# Shaping an antibody Fv against a bacterial toxin-antitoxin protein

The target is a bacterial cytotoxic translational repressor of a toxin-antitoxin stability system: MDKIEKLLRKAKKADRERLLAVLEAVREGKLEGLHVKRLTNSAFYRVRVGDFRIIFSIDHANKRILIESVSSRDENTYK

The starting antibody Fv is: VH: QVQLVQSGAEVKKPGASVKVSCKASGYTMSLDQLNWMRQAPGQGLEWMGWIILFGGGTTYADKFQGRVTFTLDTSISTAYMELSRLRSDDTAVYYCARPSDSGEDQDNALAIWGQGTLVTVSS VL: DVVMTQSPLSLPVTLGQPASISCRSSQSLDDDDGDTDLHWYLQKPGQSPQLLIYLASNRASGVPDRFSGSGSGTDFTLKISRVEAEDVGVYYCMQADQPPYTFGQGTKLEIK

Here is the predicted structure of the unmutated complex.
């Protein structure tokens, strides 16, 4: 099972719907109204959806956005 | 090093529109934000919004929503800010600014600034 | 909106002496990721602003080590250990924790 699919199954239904909508928007390069923040000293970017973070980058060769990871705040906070 | 070069000063009448350009010295495809600020004479800095350099996603400060439009023309490495229905209190120097493209500075810290464009609105 | 309040607004300083500028935000700028999105700029006379300090305490490339930043939460300080003639201008703090990004009113530093 894909890590993203596993995370989505754990999420509350309303959070899942928001997360999926933002994931699709990011994948399509539709970033209007999103607070995109570059992670310090990296080529990665992040947006937040509730308790979740979407990490992504540019595939310069194919001129598209790559979703690198999706995580919950709880997974990052414990570390 | 990337430089941002803005269009020249403009004099406008109330009710007109102005379009300020901001040209980068080289093309850089990134998800960084190009920010627009203004500074009225003798006053501080005011953020107007941003446009994301890949895909063109915009965010506008509420004060300017409905009057300002940001656009990109990636073929000539140029961003534009258009402000409509000008009034005298829109008289200001307008700046474009962005984070460093080296990746060492913080993305929301504005390391690279254009030289500014004075827009004067008077009858 | 996050309101940024600077003090003092006017700062006459004797050449070679230290200077200190305060910036206070109307709400905490600490985020869940551990970043404090508070940045300092200097606008020298007749010039565009230039980045001095990012994330409250990091000097931007090329900024002399006599400049330092500190603070967290709502209270931030920019210090210049020994003021030089080239330090004259208006200093701004800016929050970039959430849009709309907002600036302090500015602190005009002058040599007296």
């Amino acid at each position: 099972m894909d890590k993203i699919e596993k995370l989505l199954r754990k999420a509350k239904k309303a959070d899942r719907e928001r997360l999926l909508a933002v994931l699709e928007a990011v994948r399509e390069g539709k970033l209007e109204g999103l607070h995109v923040k570059r992670l310090t000293n990296s080529a990665f970017y992040r947006v937040r959806v509730g308790d979740f973070r979407i990490i992504f980058s540019i595939d310069h060769a194919n001129k598209r956005i790559l979703i690198e990871s999706v995580s919950s705040r709880d997974e990052n906070t414990y570390k | 090093q990337v430089q941002l070069v803005q269009s020249g000063a403009e004099v406008k009448k109330p009710g007109a529109s102005v379009k300020v350009s901001c040209k980068a010295s080289g093309y850089t495809m990134s998800l960084d934000q190009l920010n627009w600020m203004r500074q009225a004479p003798g006053q501080g800095l005011e953020w107007m919004g941003w446009i994301i350099l890949f895909g063109g996603g915009t965010t506008y400060a509420d004060k300017f929503q409905g009057r300002v439009t940001f656009t990109l023309d990636t073929s000539i490495s140029t961003a534009y800010m258009e402000l409509s229905r000008l009034r005298s209190d829109d008289t200001a120097v307008y700046y474009c600014a962005r984070p460093s493209d080296s990746g060492e500075d913080q993305d929301n810290a504005l390391a690279i600034w254009g030289q500014g464009t004075l827009v004067t609105v008077s009858s | 909106d996050v309101v940024m309040t600077q003090s003092p607004l006017s700062l006459p300083v004797t050449l070679g002496q230290p200077a200190s500028i305060s910036c206070r935000s109307s709400q905490s700028l600490d985020d869940d990721d551990g970043d404090t999105d508070l940045h300092w700029y200097l606008q020298k006379p007749g010039q565009s602003p230039q980045l001095l300090i990012y994330l409250a305490s990091n000097r931007a490339s090329g900024v002399p080590d006599r400049f330092s930043g500190s603070g967290s939460g709502t209270d931030f300080t920019l210090k210049i250990s020994r003021v030089e003639a080239e330090d004259v201008g208006v200093y701004y703090c800016m929050q970039a924790d959430q849009p709309p990004y907002t600036f302090g009113q500015g602190t005009k530093l002058e040599i007296k």

H: and L: mark the antibody's heavy and light chains, and target residues carry no prefix. Numbering is sequential along each chain.

The site includes a largely hydrophobic patch (L31, V36, Y45, F56, I58, I65) facing CDR-H1 and CDR-H2. A loop carrying H35, K37 and R38 meets both chains, while R46, R48, R53 and R73 face aspartates in CDR-L1.

All structures and outcomes here come from computation, not experiment. Each mutant is compared with the parent, the best design so far.

## The hydrophobic patch and its surroundings

H:G57 only grazes L31 and E32. What does G to S at position H:57 do?

Prediction: The mutant ranks better and becomes the parent. Serine rests against L31 and E32 and hydrogen-bonds to the backbone of G29 and L31, probably anchoring this edge of CDR-H2.

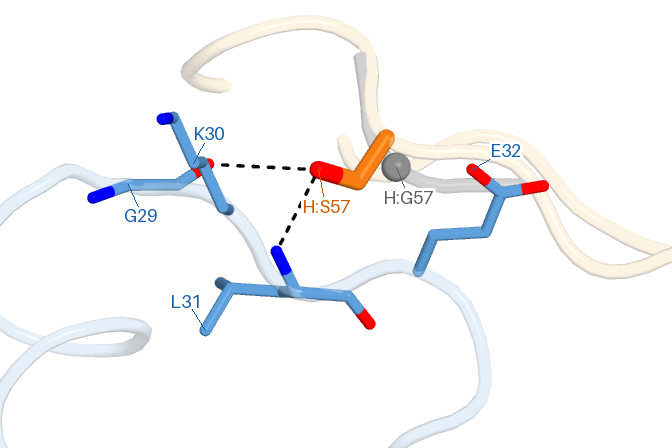
G to S at position H:57, with the old residue gray, the new one orange and target residues G29, K30, L31 and E32 blue. Each close-up shows one of several predicted models, with close polar atoms joined by dashes; the text follows the consensus of the predictions, so the two can differ.

H:L31 nestles against Y45, F56, I58 and I65, and its backbone hydrogen-bonds to Y45. How does L to F at position H:31 fare?

Prediction: It ranks far worse, and no reliable binding arrangement emerges. The rigid ring probably fits poorly in a space that suits leucine.

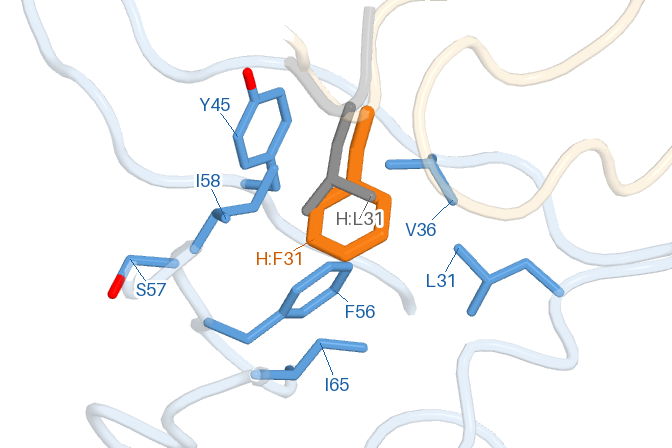
L to F at position H:31, among Y45, F56, I58 and I65.

Besides H:L31 on the patch, H:Q106 hydrogen-bonds to T40 and L:P99 leans on H35. What follows from L to T at position H:31, Q to D at H:106 and P to I at L:99?

Prediction: The combination ranks far worse and cannot be placed with confidence. Small, polar threonine may cover the patch poorly, but no change is isolated.

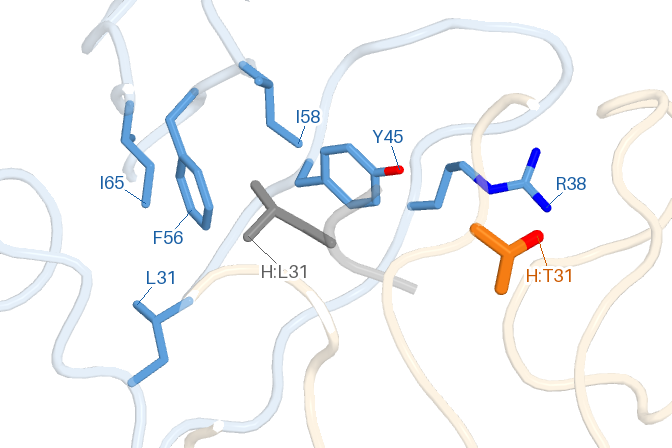
L to T at position H:31, laid onto the parent's pose near Y45, F56, I58 and I65.

H:F54 lies against I58, K63 and I65, H:T59 brushes G33 and L34, and H:Q106 bonds to T40. What about F to I at position H:54, T to S at H:59 and Q to Y at H:106?

Prediction: This mutant ranks far worse, with an uncertain structure. Lost aromatic packing at H:54 and crowding at H:106 are both plausible causes.

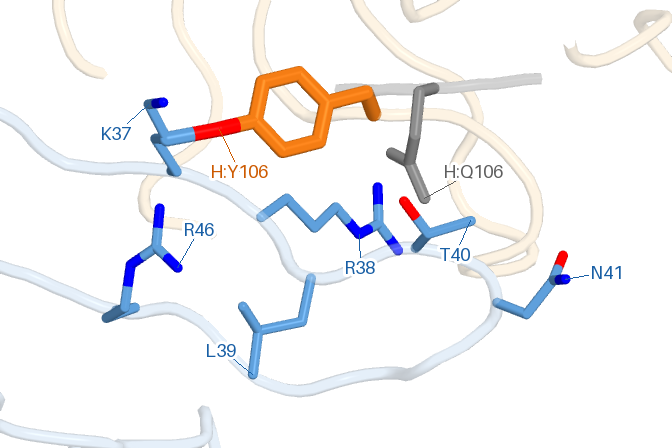
Q to Y at position H:106, near R38, T40 and N41.

H:M29 packs against I58, H60 and K63. What is the effect of M to F at position H:29?

Prediction: The design ranks far worse. Phenylalanine merely skims H60, and H:F54 loses its contact with I65. Flexible methionine apparently follows this surface in a way the ring cannot.

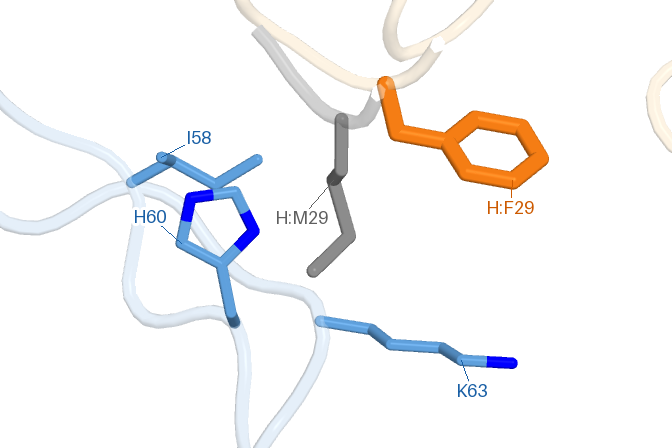
M to F at position H:29, beside I58, H60 and K63.

## The K37 and R38 loop and its neighbours

H:L31 sits on the patch, H:E104 just reaches N41, and H:D107 lies along K37 and R38. How do L to V at position H:31, E to Y at H:104 and D to N at H:107 fare?

Prediction: Together they rank far worse and yield no trustworthy complex. Valine may be too short for the patch, though this mutant cannot separate the causes.

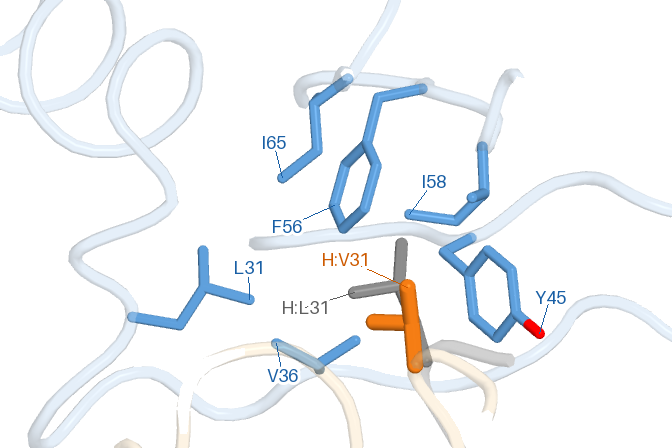
L to V at position H:31, among Y45, F56, I58 and I65.

What does D to N at position H:107 do alone, where aspartate lies along K37 and R38?

Prediction: It ranks better and is carried forward. Asparagine keeps the packing and hydrogen-bonds to the backbone of V36 and R38, although H:L31 loses touch with I65. Unlike aspartate, the amide can donate hydrogen bonds, which may matter more here than charge. The previous mutant therefore probably suffers from its other changes.

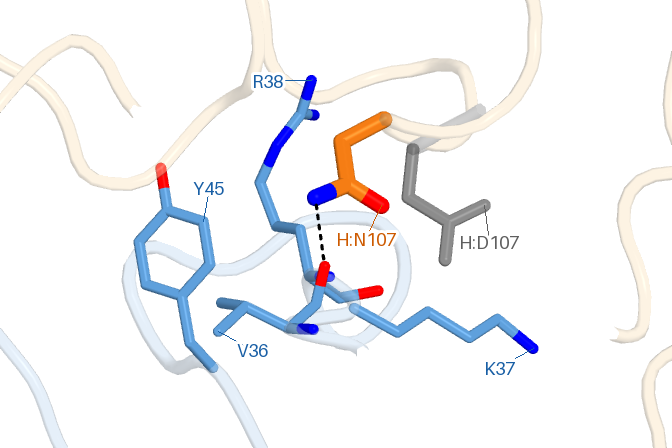
D to N at position H:107, beside V36, K37 and R38.

H:E104 lightly touches R38, T40 and N41, H:N107 bonds to the loop's backbone, and L:Y101 hydrogen-bonds to H35. What comes of E to I at position H:104, N to D at H:107 and Y to K at L:101?

Prediction: The result ranks far worse, without a dependable placement. It undoes the favorable asparagine and brings lysine near a basic surface, and either could contribute.

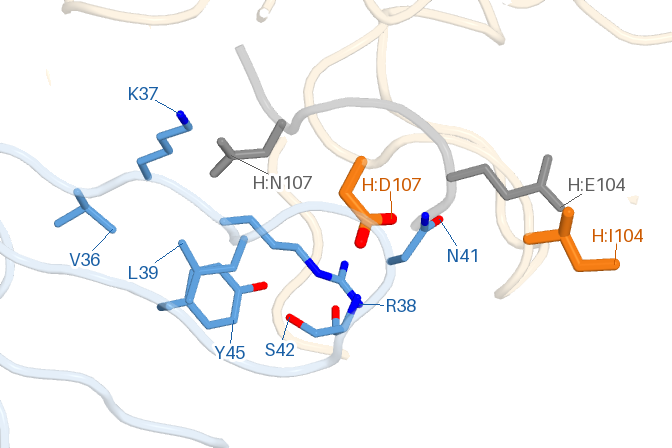
N to D at position H:107 and E to I at H:104, with V36, K37, R38 and N41.

H:S57 bonds to the backbone of G29 and L31, H:E104 grazes the loop, and L:D33 forms salt bridges with K37, R46 and R53. What about S to N at position H:57, E to P at H:104 and D to K at L:33?

Prediction: This set ranks far worse, and its geometry is unresolved. Charge repulsion at L:33 is a reasonable suspect, but is not tested alone.

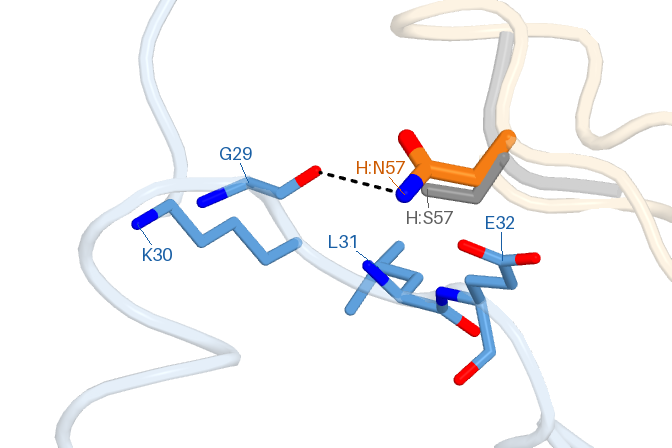
S to N at position H:57, near G29, L31 and E32.

L:D35 forms a salt bridge with K37. How does D to W at position L:35 compare?

Prediction: It ranks about the same, so the parent stays. Tryptophan packs against K37 and L39, while H:Q106 loses its hydrogen bond to T40. The added packing may offset the lost polar contacts.

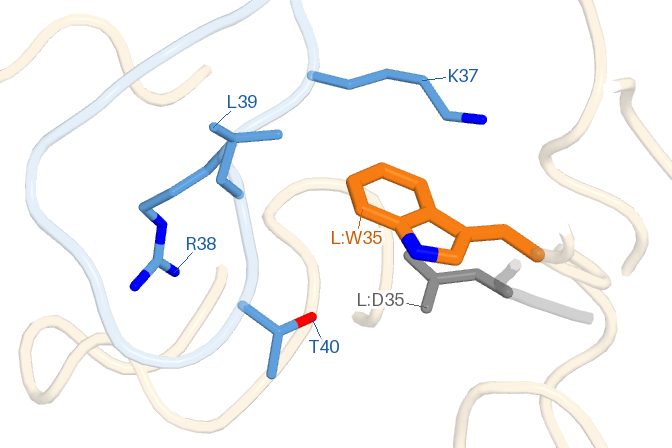
D to W at position L:35, beside K37, L39 and T40.

H:I52 contacts L31 and V36, the H:S100 backbone hydrogen-bonds to R38, and L:A96 scarcely meets H35. What follows from I to L at position H:52, S to E at H:100 and A to D at L:96?

Prediction: The mutant ranks better, and all three changes enter the parent. H:L52 keeps the same partners, H:E100 makes no lasting contact, and L:D96 engages K37 through a salt bridge and a backbone hydrogen bond.

Elsewhere, H:L31 regains I65, and H:Q106 packs against R38 and forms a backbone hydrogen bond with N41. H:G103 loses its own bond to N41, and H:D32 lets go of Y45. The gain may reflect this wider resettling, and no single change can take the credit.

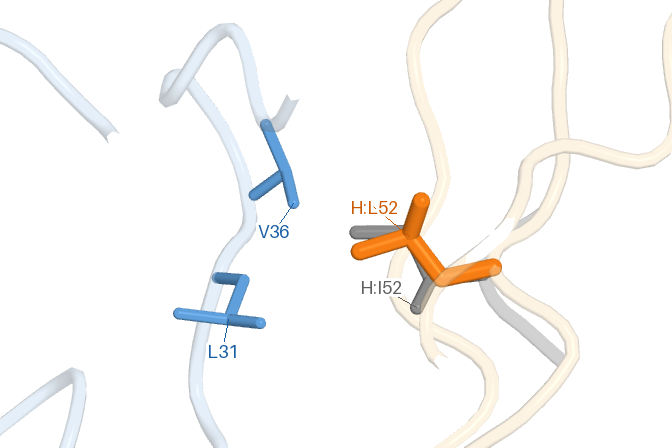
I to L at position H:52, beside L31 and V36.

## The CDR-H1 and light-chain contacts

H:S30 makes only glancing contact with R38, Y45 and I58. What does S to Y at position H:30 do?

Prediction: It ranks far worse. Tyrosine reaches H60, but H:M29 loses I58 and K63, and the H:L31 backbone loses its bond to Y45. The bulky ring seems to displace its neighbours.

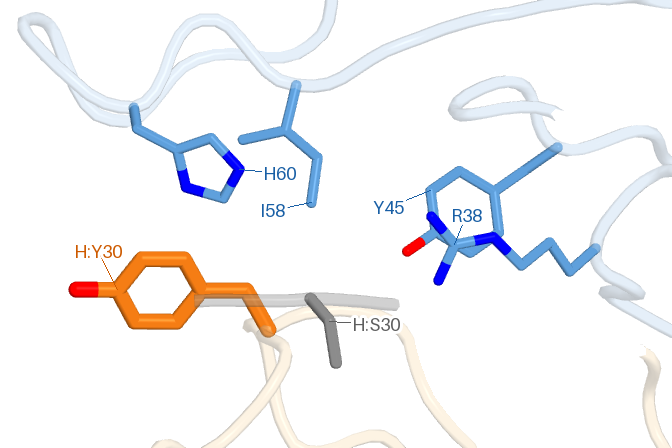
S to Y at position H:30, near R38, Y45, I58 and H60.

H:S30 borders the patch, H:N108 lies along K37 and R38 and bonds to the R38 backbone, and L:Y101 holds H35. How do S to Y at position H:30, N to P at H:108 and Y to P at L:101 fare?

Prediction: They rank far worse, leaving no credible pose. The H:30 tyrosine is already harmful alone, and the prolines probably add to the damage by removing hydrogen-bonding groups.

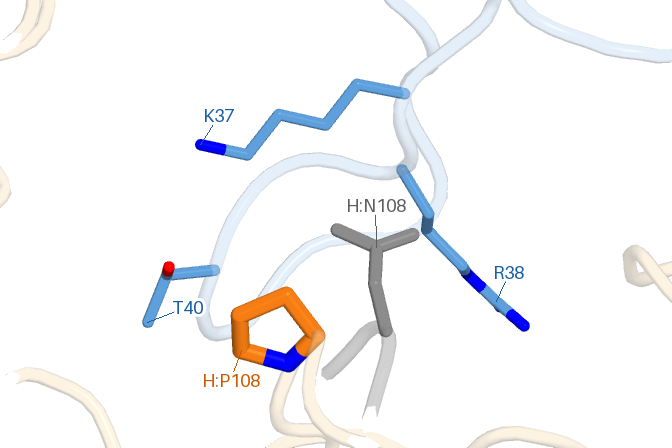
N to P at position H:108, near K37, R38 and T40.

L:D96 has a salt bridge and a backbone hydrogen bond with K37. What happens with D to Q at position L:96?

Prediction: The ranking is essentially unchanged, and the parent keeps aspartate. Glutamine only brushes H35 and K37, but L:D31 gains a salt bridge with K37, which may compensate.

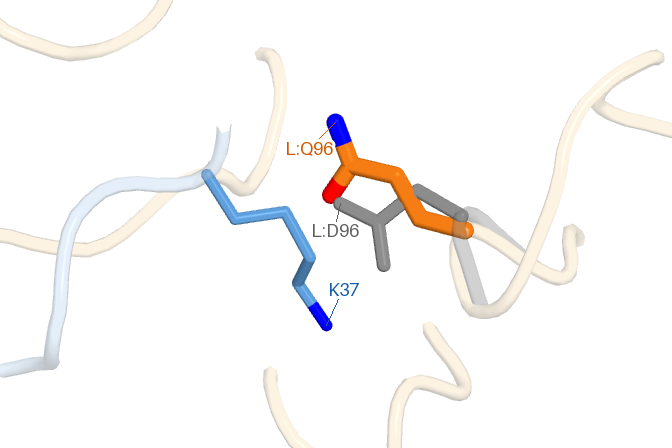
D to Q at position L:96, beside K37.

H:L31 packs against Y45, F56, I58 and I65, with its backbone bonded to Y45. Where does L to I at position H:31 rank?

Prediction: It ranks worse and is not kept. Isoleucine retains all these contacts, so they do not explain the drop. Branching nearer the backbone may subtly impair the fit.

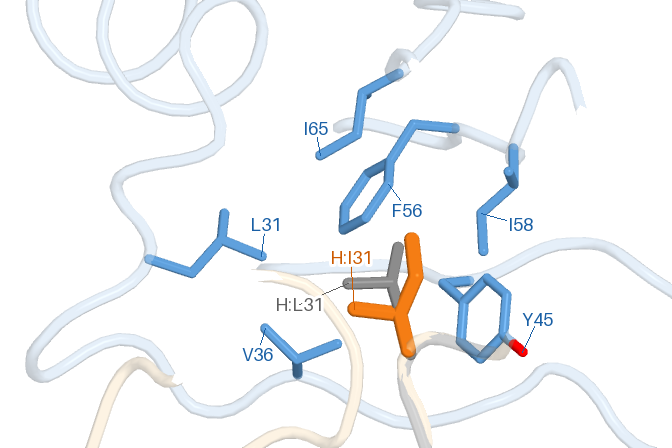
L to I at position H:31, among Y45, F56, I58 and I65.

H:L31 covers the patch, H:G56 grazes E32, and L:D32 pairs with R48. What results from L to I at position H:31, G to N at H:56 and D to A at L:32?

Prediction: The mutant ranks far worse, and its placement is unreliable. Isoleucine alone costs less, suggesting a further penalty from losing the flexible glycine, the salt bridge or both.

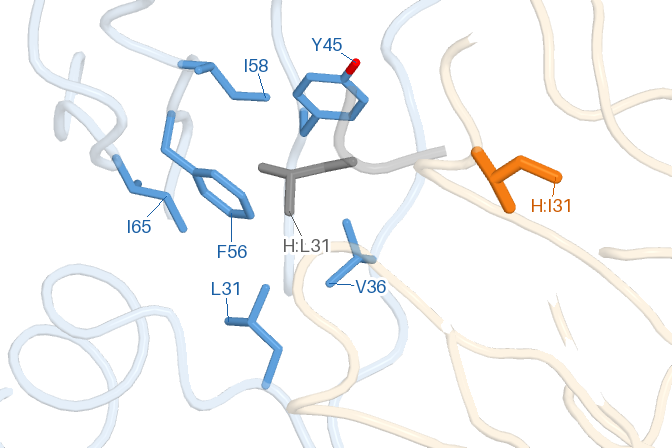
L to I at position H:31, laid onto the parent's pose near Y45, F56, I58 and I65.

## The whole interface

The best design overall is: VH: QVQLVQSGAEVKKPGASVKVSCKASGYTMSLDQLNWMRQAPGQGLEWMGWILLFGGSTTYADKFQGRVTFTLDTSISTAYMELSRLRSDDTAVYYCARPEDSGEDQNNALAIWGQGTLVTVSS VL: DVVMTQSPLSLPVTLGQPASISCRSSQSLDDDDGDTDLHWYLQKPGQSPQLLIYLASNRASGVPDRFSGSGSGTDFTLKISRVEAEDVGVYYCMQDDQPPYTFGQGTKLEIK

It ranks far better than the start, and its predicted interface is confident. It carries G to S at position H:57, D to N at H:107, I to L at H:52, S to E at H:100 and A to D at L:96.

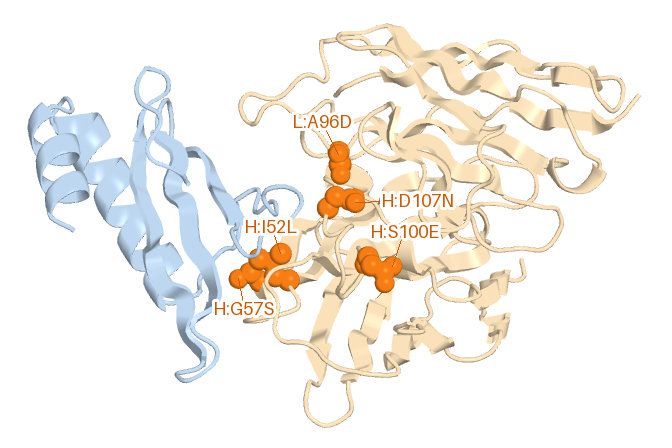
The final complex, with the target pale blue, the binder pale orange and side chains that differ from the start as orange spheres.

On the hydrophobic patch, the predictions favor leucine at H:31 and flexible methionine at H:29, accompanied by aliphatic H:L52 and aromatic H:F54. Small serines suit the edges at H:30 and H:57.

Along the target's loop, they favor hydrogen bonds to the backbone. Asparagine is preferred to aspartate at H:107, although H:Q106 and H:N108 make the main CDR-H3 contacts in the final model. H:Q33 bonds to the V36 backbone, and H:W50, L:P99 and L:Y101 surround H35.

The basic residues are met by acids: H:D32 at R38, L:D32 at R48, L:D33 at R46 and R53, and L:D37 and L:D96 at K37. There is some latitude around K37, where either tryptophan at L:35 or glutamine at L:96 is tolerated.

The predictions disfavor aromatic rings at H:29, H:30 and H:31, and even isoleucine at H:31. With less certainty, since these changes occur only in combinations, they also argue against smaller residues at H:31, lysine facing the basic surface, and proline in place of hydrogen-bonding residues.